The starting design is a nanobody that the model cannot place with any confidence on its target, an anti-sigma factor antagonist from Acidobacteriota. All structures and binding outcomes here come from prediction, with nothing measured in a laboratory.

Target: MKCVVEQHEGFTIVRIEGRIDIGDGDIKLRHGVREAALFDCPGIILDFTKVTYMDSSGIGELVSIYSELQKSGKNMCLAHLNAKIYDLMTLTQLIAVLPVFDSVEDAMMTMIKAA

Starting design: QVQLQESGGGLVQPGGSLRLSCAASGRIFGIDIMSWFRQAPGKEREFVAVALKSGGLTFYADSVQGRFTVSRDDAKNTVYLQMNSLKPEDTAVYYCAILAGVSPDDDGVYWGQGTQVTVSS

Residues are numbered sequentially along each chain, not by an antibody scheme. Replacements are always in the binder, and each design is compared with the working design, the best so far.

## Design 1

What does S to Q at position 54, in CDR2, do?

Result: Predicted binding is about the same. Neither side chain gives a reliable pose, so the starting sequence remains the working design.

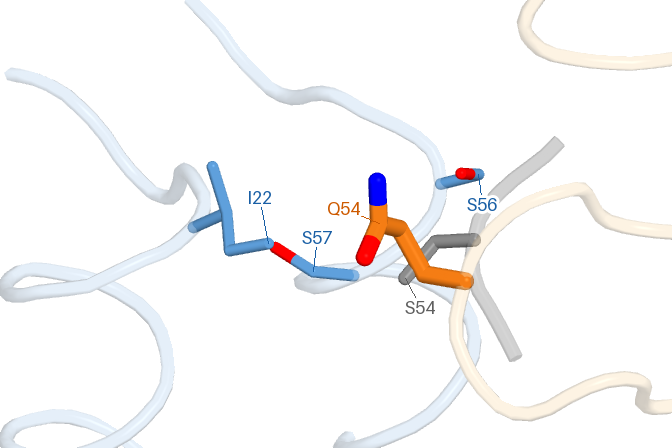
Position 54, S to Q, with target I22, S56 and S57; old side chains are gray, new ones orange and target residues blue. The close-ups each come from a single predicted structure, whose polar contacts are dashed; the text counts only contacts that most of the models share.

## Design 2

What follows from G to P at position 101 and D to Y at position 107, both in CDR3?

Result: Binding is far more likely, by the model, and this becomes the working design. A defined pose appears: Y107 rests against target Y53 and its backbone hydrogen-bonds to target K84, while P101 grazes Y53. Aromatic packing and a stiffer loop could both contribute.

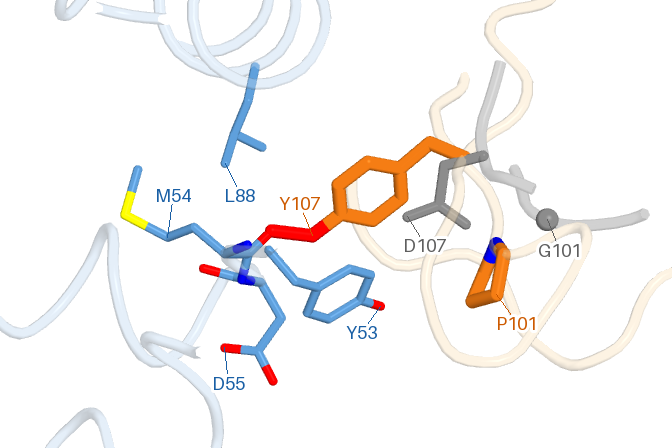
The replacements at 101 and 107, with target Y53, M54, D55 and L88.

## Design 3

How does the binder fare with D to Y at position 32 (CDR1) and D to V at position 106 (CDR3)?

Result: Predicted binding is far weaker, with no dependable pose. In the working design, D32 hydrogen-bonds to the side chain and backbone of target S56, and D106 forms a salt bridge with target K84. Losing either carboxylate could be responsible.

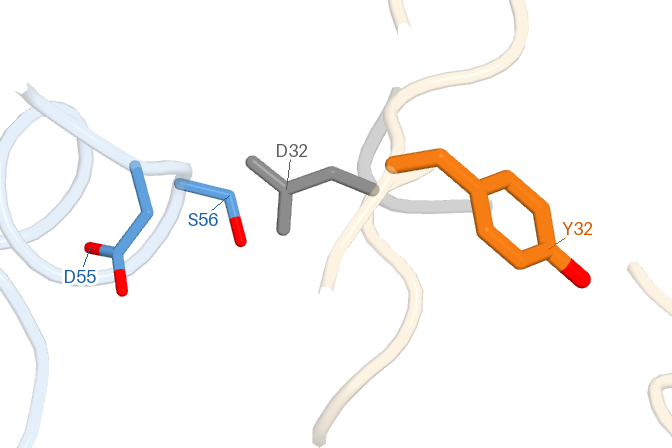
D to Y at 32, overlaid on the earlier pose, with target D55 and S56.

## Design 4

What about D to E at position 32, I to L at position 33 and V to L at position 109?

Result: The model finds binding much less likely and cannot settle on a pose. Besides D32's hydrogen bonds, the replacements affect I33, which contacts target S56, L88 and T92, and V109, which contacts target D87 and L91. All three preserve chemical character, suggesting that length and shape matter.

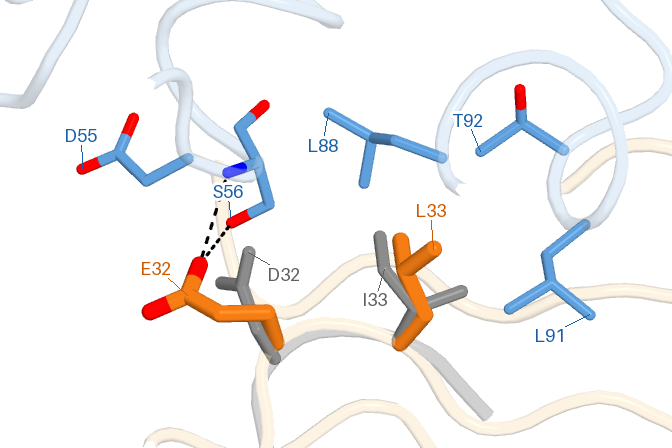
The replacements at 32 and 33, with target D55, S56, L88, L91 and T92.

## Design 5

What is the effect of L to F at position 52, in CDR2?

Result: Predicted affinity is far lower, and the pose becomes uncertain. L52 fits against S56 and I59 on a target helix, where a rigid ring may be too bulky.

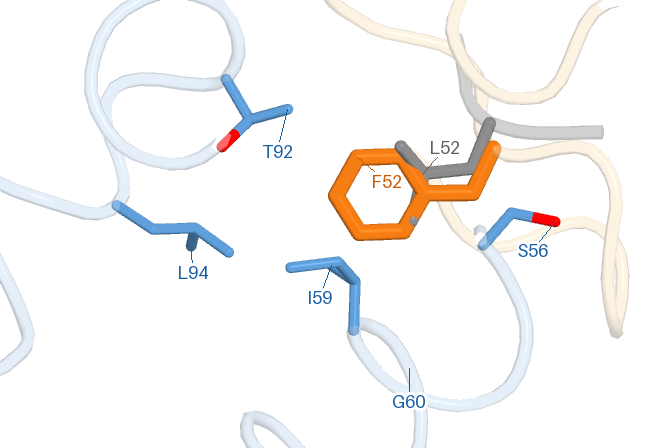
L to F at 52, with target S56, I59 and G60.

## Design 6

Does A to L at position 100, in CDR3, matter?

Result: Predicted binding is essentially unchanged, and the replacement is not kept. Neither side chain consistently reaches the target, although binder I33 loses its contact with target S56.

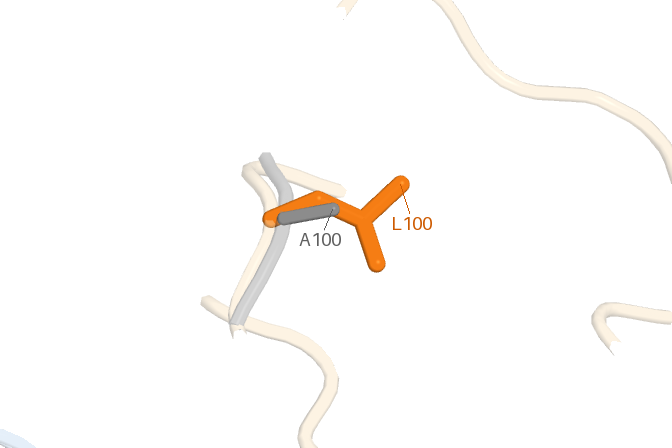
A to L at 100, with no target residue near enough to draw.

## Design 7

How do F to Y at position 29, L to F at position 52 and Y to D at position 107 combine?

Result: The design is predicted to bind far more weakly, without a clear pose. F29 has no lasting target contact, but Y107's ring against target Y53 is removed. F52 was already costly alone, so the cost of reverting 107 is unknown.

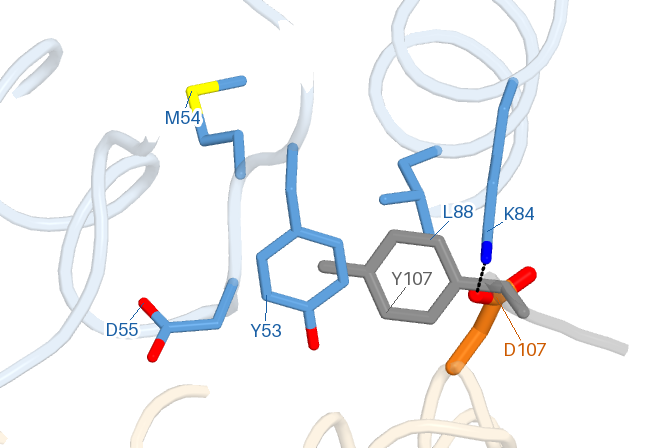
Y to D at 107, with target Y53, M54, D55 and K84.

## Design 8

What happens with I to L at position 33 and L to I at position 99?

Result: Predicted binding is weaker. L33 retains target L88 and reaches L91 but gives up S56 and T92. In CDR3, I99 adds target L91 to the existing L88 contact. The extra hydrophobic contact may not make up for I33's link between two target helices.

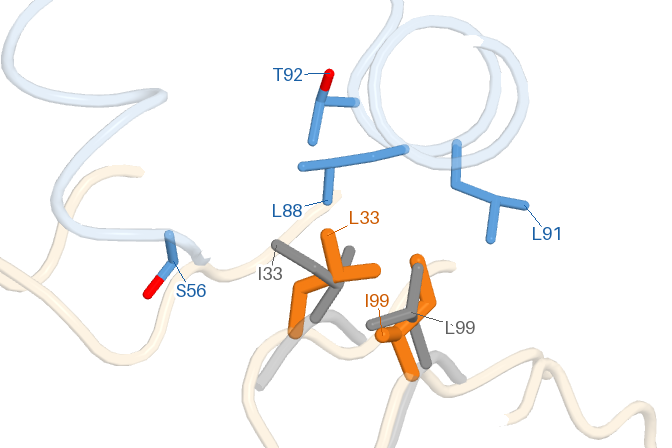
The replacements at 33 and 99, with target S56, L88, L91 and T92.

## Design 9

What comes of K to L at position 53, F to L at position 59 and A to I at position 97?

Result: These replacements are expected to reduce affinity. Binder F59 leans on target V63, whereas L59 only brushes target T92 and L94. Positions 53 and 97 still just graze the target, and the contact with target L88 passes from L99 to Y107. The missing ring at 59 is a plausible cause.

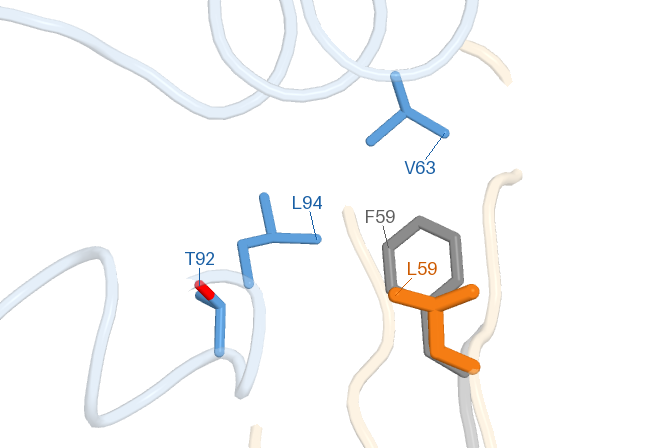
F to L at 59, with target V63, T92 and L94.

## Design 10

How does the model respond to G to N at position 30, F to W at position 59 and A to L at position 100?

Result: The design is predicted to bind more tightly, and all three replacements enter the working design. W59 keeps target V63, adds I59, T92 and L94, and hydrogen-bonds to the T92 backbone. Positions 30 and 100 make no stable target contact, so the larger ring and its NH are the likeliest explanation, though W59 is not tested alone.

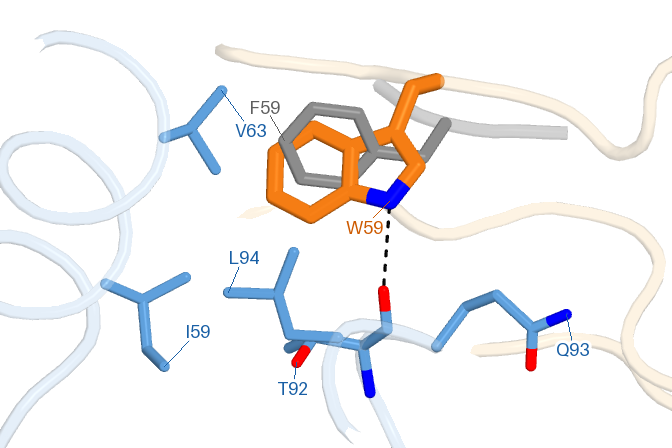
F to W at 59, with target I59, V63, T92 and L94.

## Design 11

What follows from I to N at position 33, V to L at position 50 and D to E at position 105?

Result: Predicted affinity falls sharply, and no reliable pose remains. In the working design, I33 contacts target S56, L88 and T92, V50 contacts T92, and D105 forms a salt bridge with target R19. A polar group at a largely hydrophobic spot, or either longer side chain, might disrupt the fit.

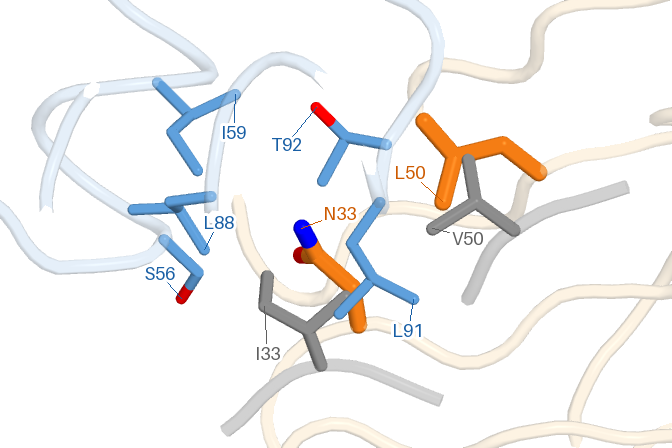
The replacements at 33 and 50, with target S56, L88 and T92.

## Design 12

What does F to Y at position 29, in CDR1, do alone?

Result: Predicted affinity holds about level, and the working design stays. Neither ring stays in contact with the target, so the hydroxyl presumably has little to act on.

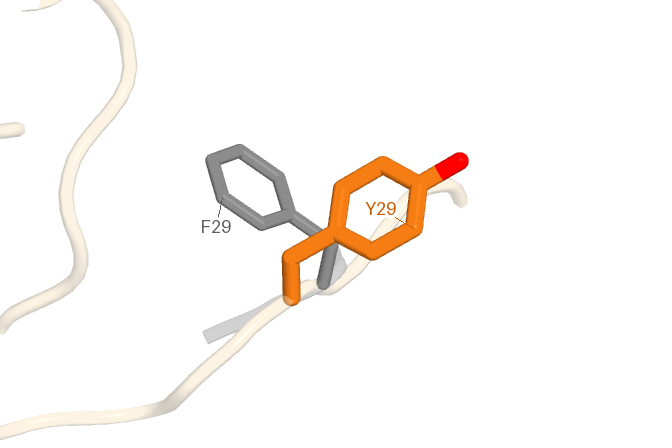
F to Y at 29, with no target residue in drawing range.

## Design 13

What is the effect of S to I at position 35, in CDR1?

Result: Predicted binding is stronger, and I35 joins the working design. S35 hydrogen-bonds to the backbone of target L91, whereas I35 packs against that leucine, which apparently suits a hydrophobic partner. Binder S54 also gains a hydrogen bond to target S57, while I33, V50 and W59 lose contact with target L88, T92 and I59, respectively.

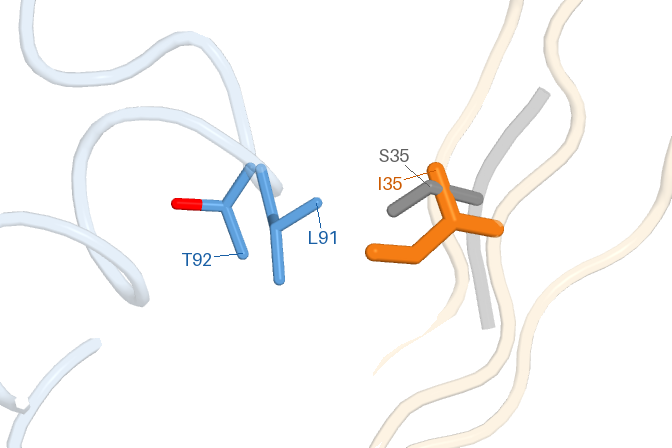
S to I at 35, with target L91 and T92.

## Design 14

How does L to Y at position 52 fare?

Result: The design is predicted to bind much more weakly. Y52 keeps target I59 but leaves S56 for G60 and V63. Binder W59 gains target V97, but hydrogen bonds from binder D32 and S54 to S56 disappear, as does F47's contact with target T92. The ring seems to push the binder out of register.

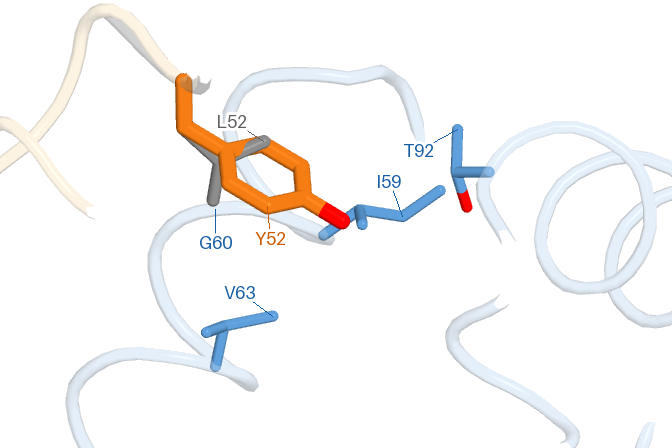
L to Y at 52, the old binder overlaid on the new pose, with target I59, G60 and V63.

## Design 15

What about K to R at position 53 and L to D at position 99?

Result: Predicted affinity is lower. Both K53 and R53 skim target S56. L99 lightly touches target L88 and L91, D99 only L88. Binder Y107 gains target K84, but S54 loses its hydrogen bond to target S57. A charge beside these leucines is probably unfavorable.

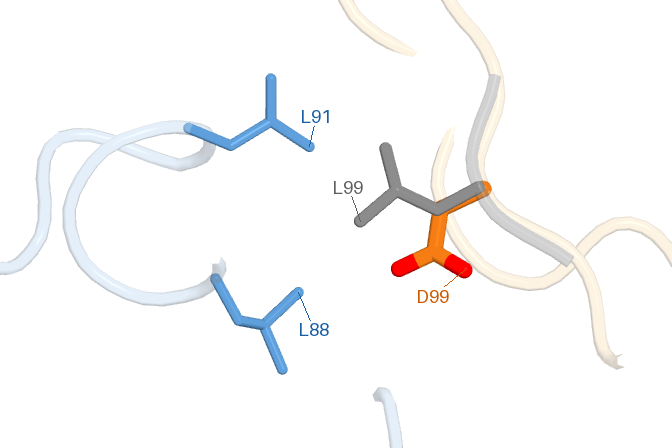
L to D at 99, with target L88 and L91.

## Design 16

How do L to S at position 52, K to N at position 53 and L to M at position 99 combine?

Result: Binding is far less likely, by the model. S52 loses target I59 and only grazes S56, as position 53 still does. M99 sits more firmly on target L88 and L91, but binder S54's hydrogen bond to target S57 goes. Serine may be too small to stand in for L52.

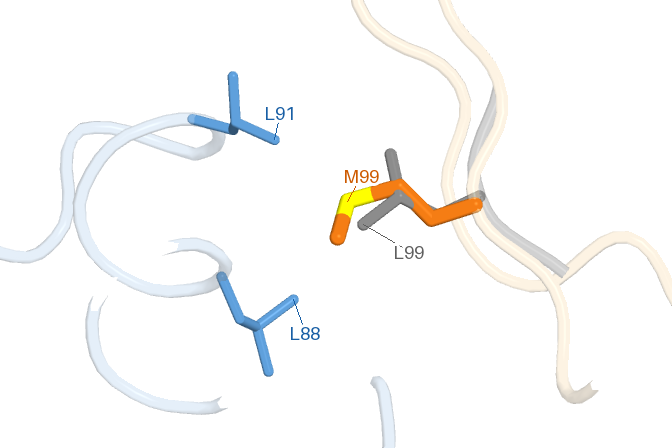
L to M at 99, with target L88 and L91.

## Design 17

What happens with D to Y at position 32, L to F at position 99 and Y to M at position 107?

Result: Predicted binding is much weaker, with no trustworthy pose. In the working design, D32 hydrogen-bonds to target S56, while Y107 lies on target Y53 and D55 and hydrogen-bonds to the M54 backbone. Losing either could explain the drop, as could crowding by F99 near target L88 and L91.

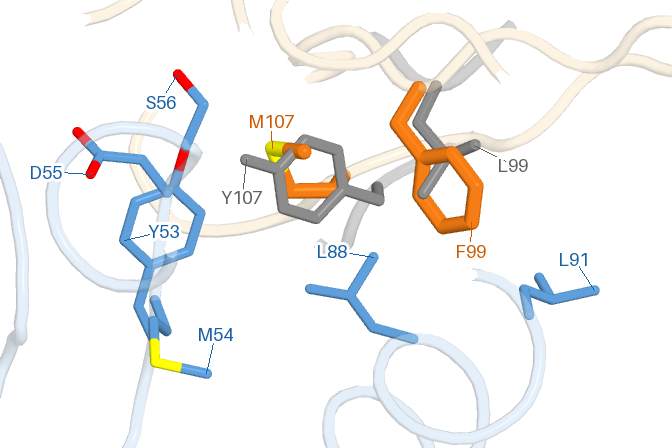
The replacements at 99 and 107, with target Y53, M54, D55, L88 and L91.

## Design 18

Does S to N at position 54 matter?

Result: Predicted binding barely changes, and S54 stays. N54 gives up hydrogen bonds to target S56 and S57 and just reaches I22, while binder Y107 gains packing with target M54. The contacts do not clearly explain why this costs so little.

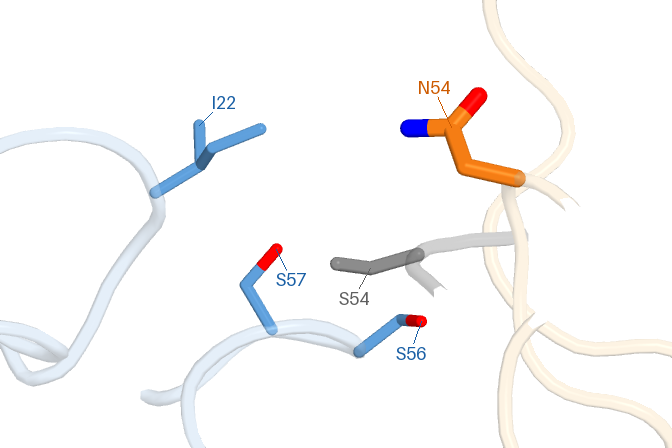
S to N at 54, with target I22, S56 and S57.

## Design 19

What comes of D to N at position 32, I to L at position 35 and Y to F at position 107?

Result: These replacements are expected to reduce affinity greatly, and the pose becomes unreliable. They remove D32's charge beside target S56, reshape the side chain against target L91, and delete the hydroxyl that presumably bonds to the target M54 backbone. Their effects cannot be separated.

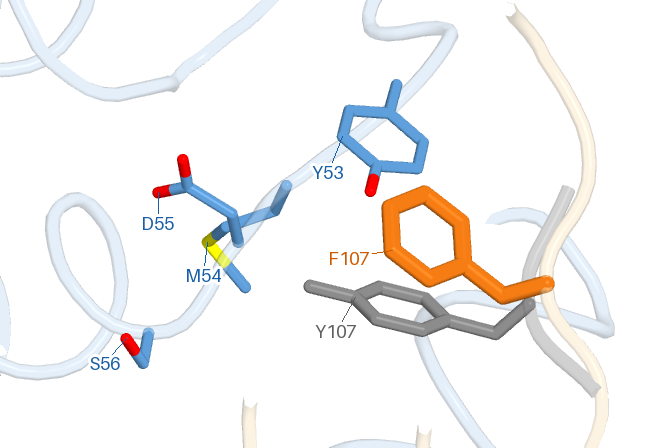
Y to F at 107, overlaid on the earlier pose, with target Y53, M54 and D55.

## What the target wants

Design 13 is the best overall, with a confidently modelled interface and far stronger predicted binding than the start. It carries N30, I35, W59, L100, P101 and Y107.

Final design: QVQLQESGGGLVQPGGSLRLSCAASGRIFNIDIMIWFRQAPGKEREFVAVALKSGGLTWYADSVQGRFTVSRDDAKNTVYLQMNSLKPEDTAVYYCAILLPVSPDDYGVYWGQGTQVTVSS

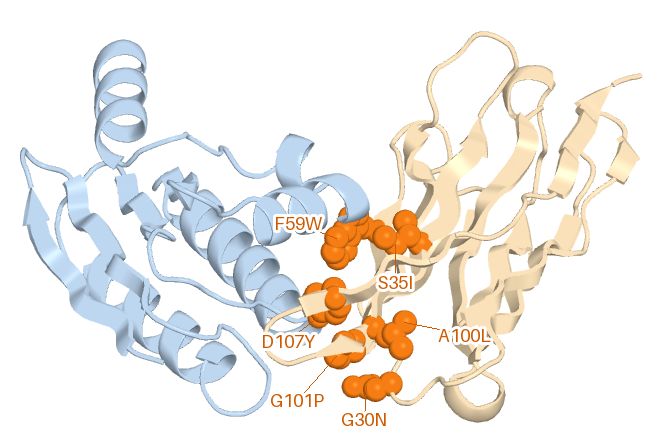
The final complex, with the target pale blue, the binder pale orange and side chains changed from the start as orange spheres.

The predictions favor hydrophobic cover for target L91, from binder I35, F37, V109 and W111, and for T92, from I33 and F47. They favor tryptophan at 59 against target V63, T92 and L94, and leucine at 52 against target S56 and I59. Polar anchors complete the interface: binder D32 at target S56, Y107 at Y53 through D55, and D105 and D106 opposite R19 and K84.

The clearest thing to avoid is an aromatic ring at 52. Every design that replaces D32, I33 or Y107, or puts a charge at 99, also has weaker predicted binding, though always alongside other replacements. Positions 29, 54 and 100 appear tolerant of the replacements tried.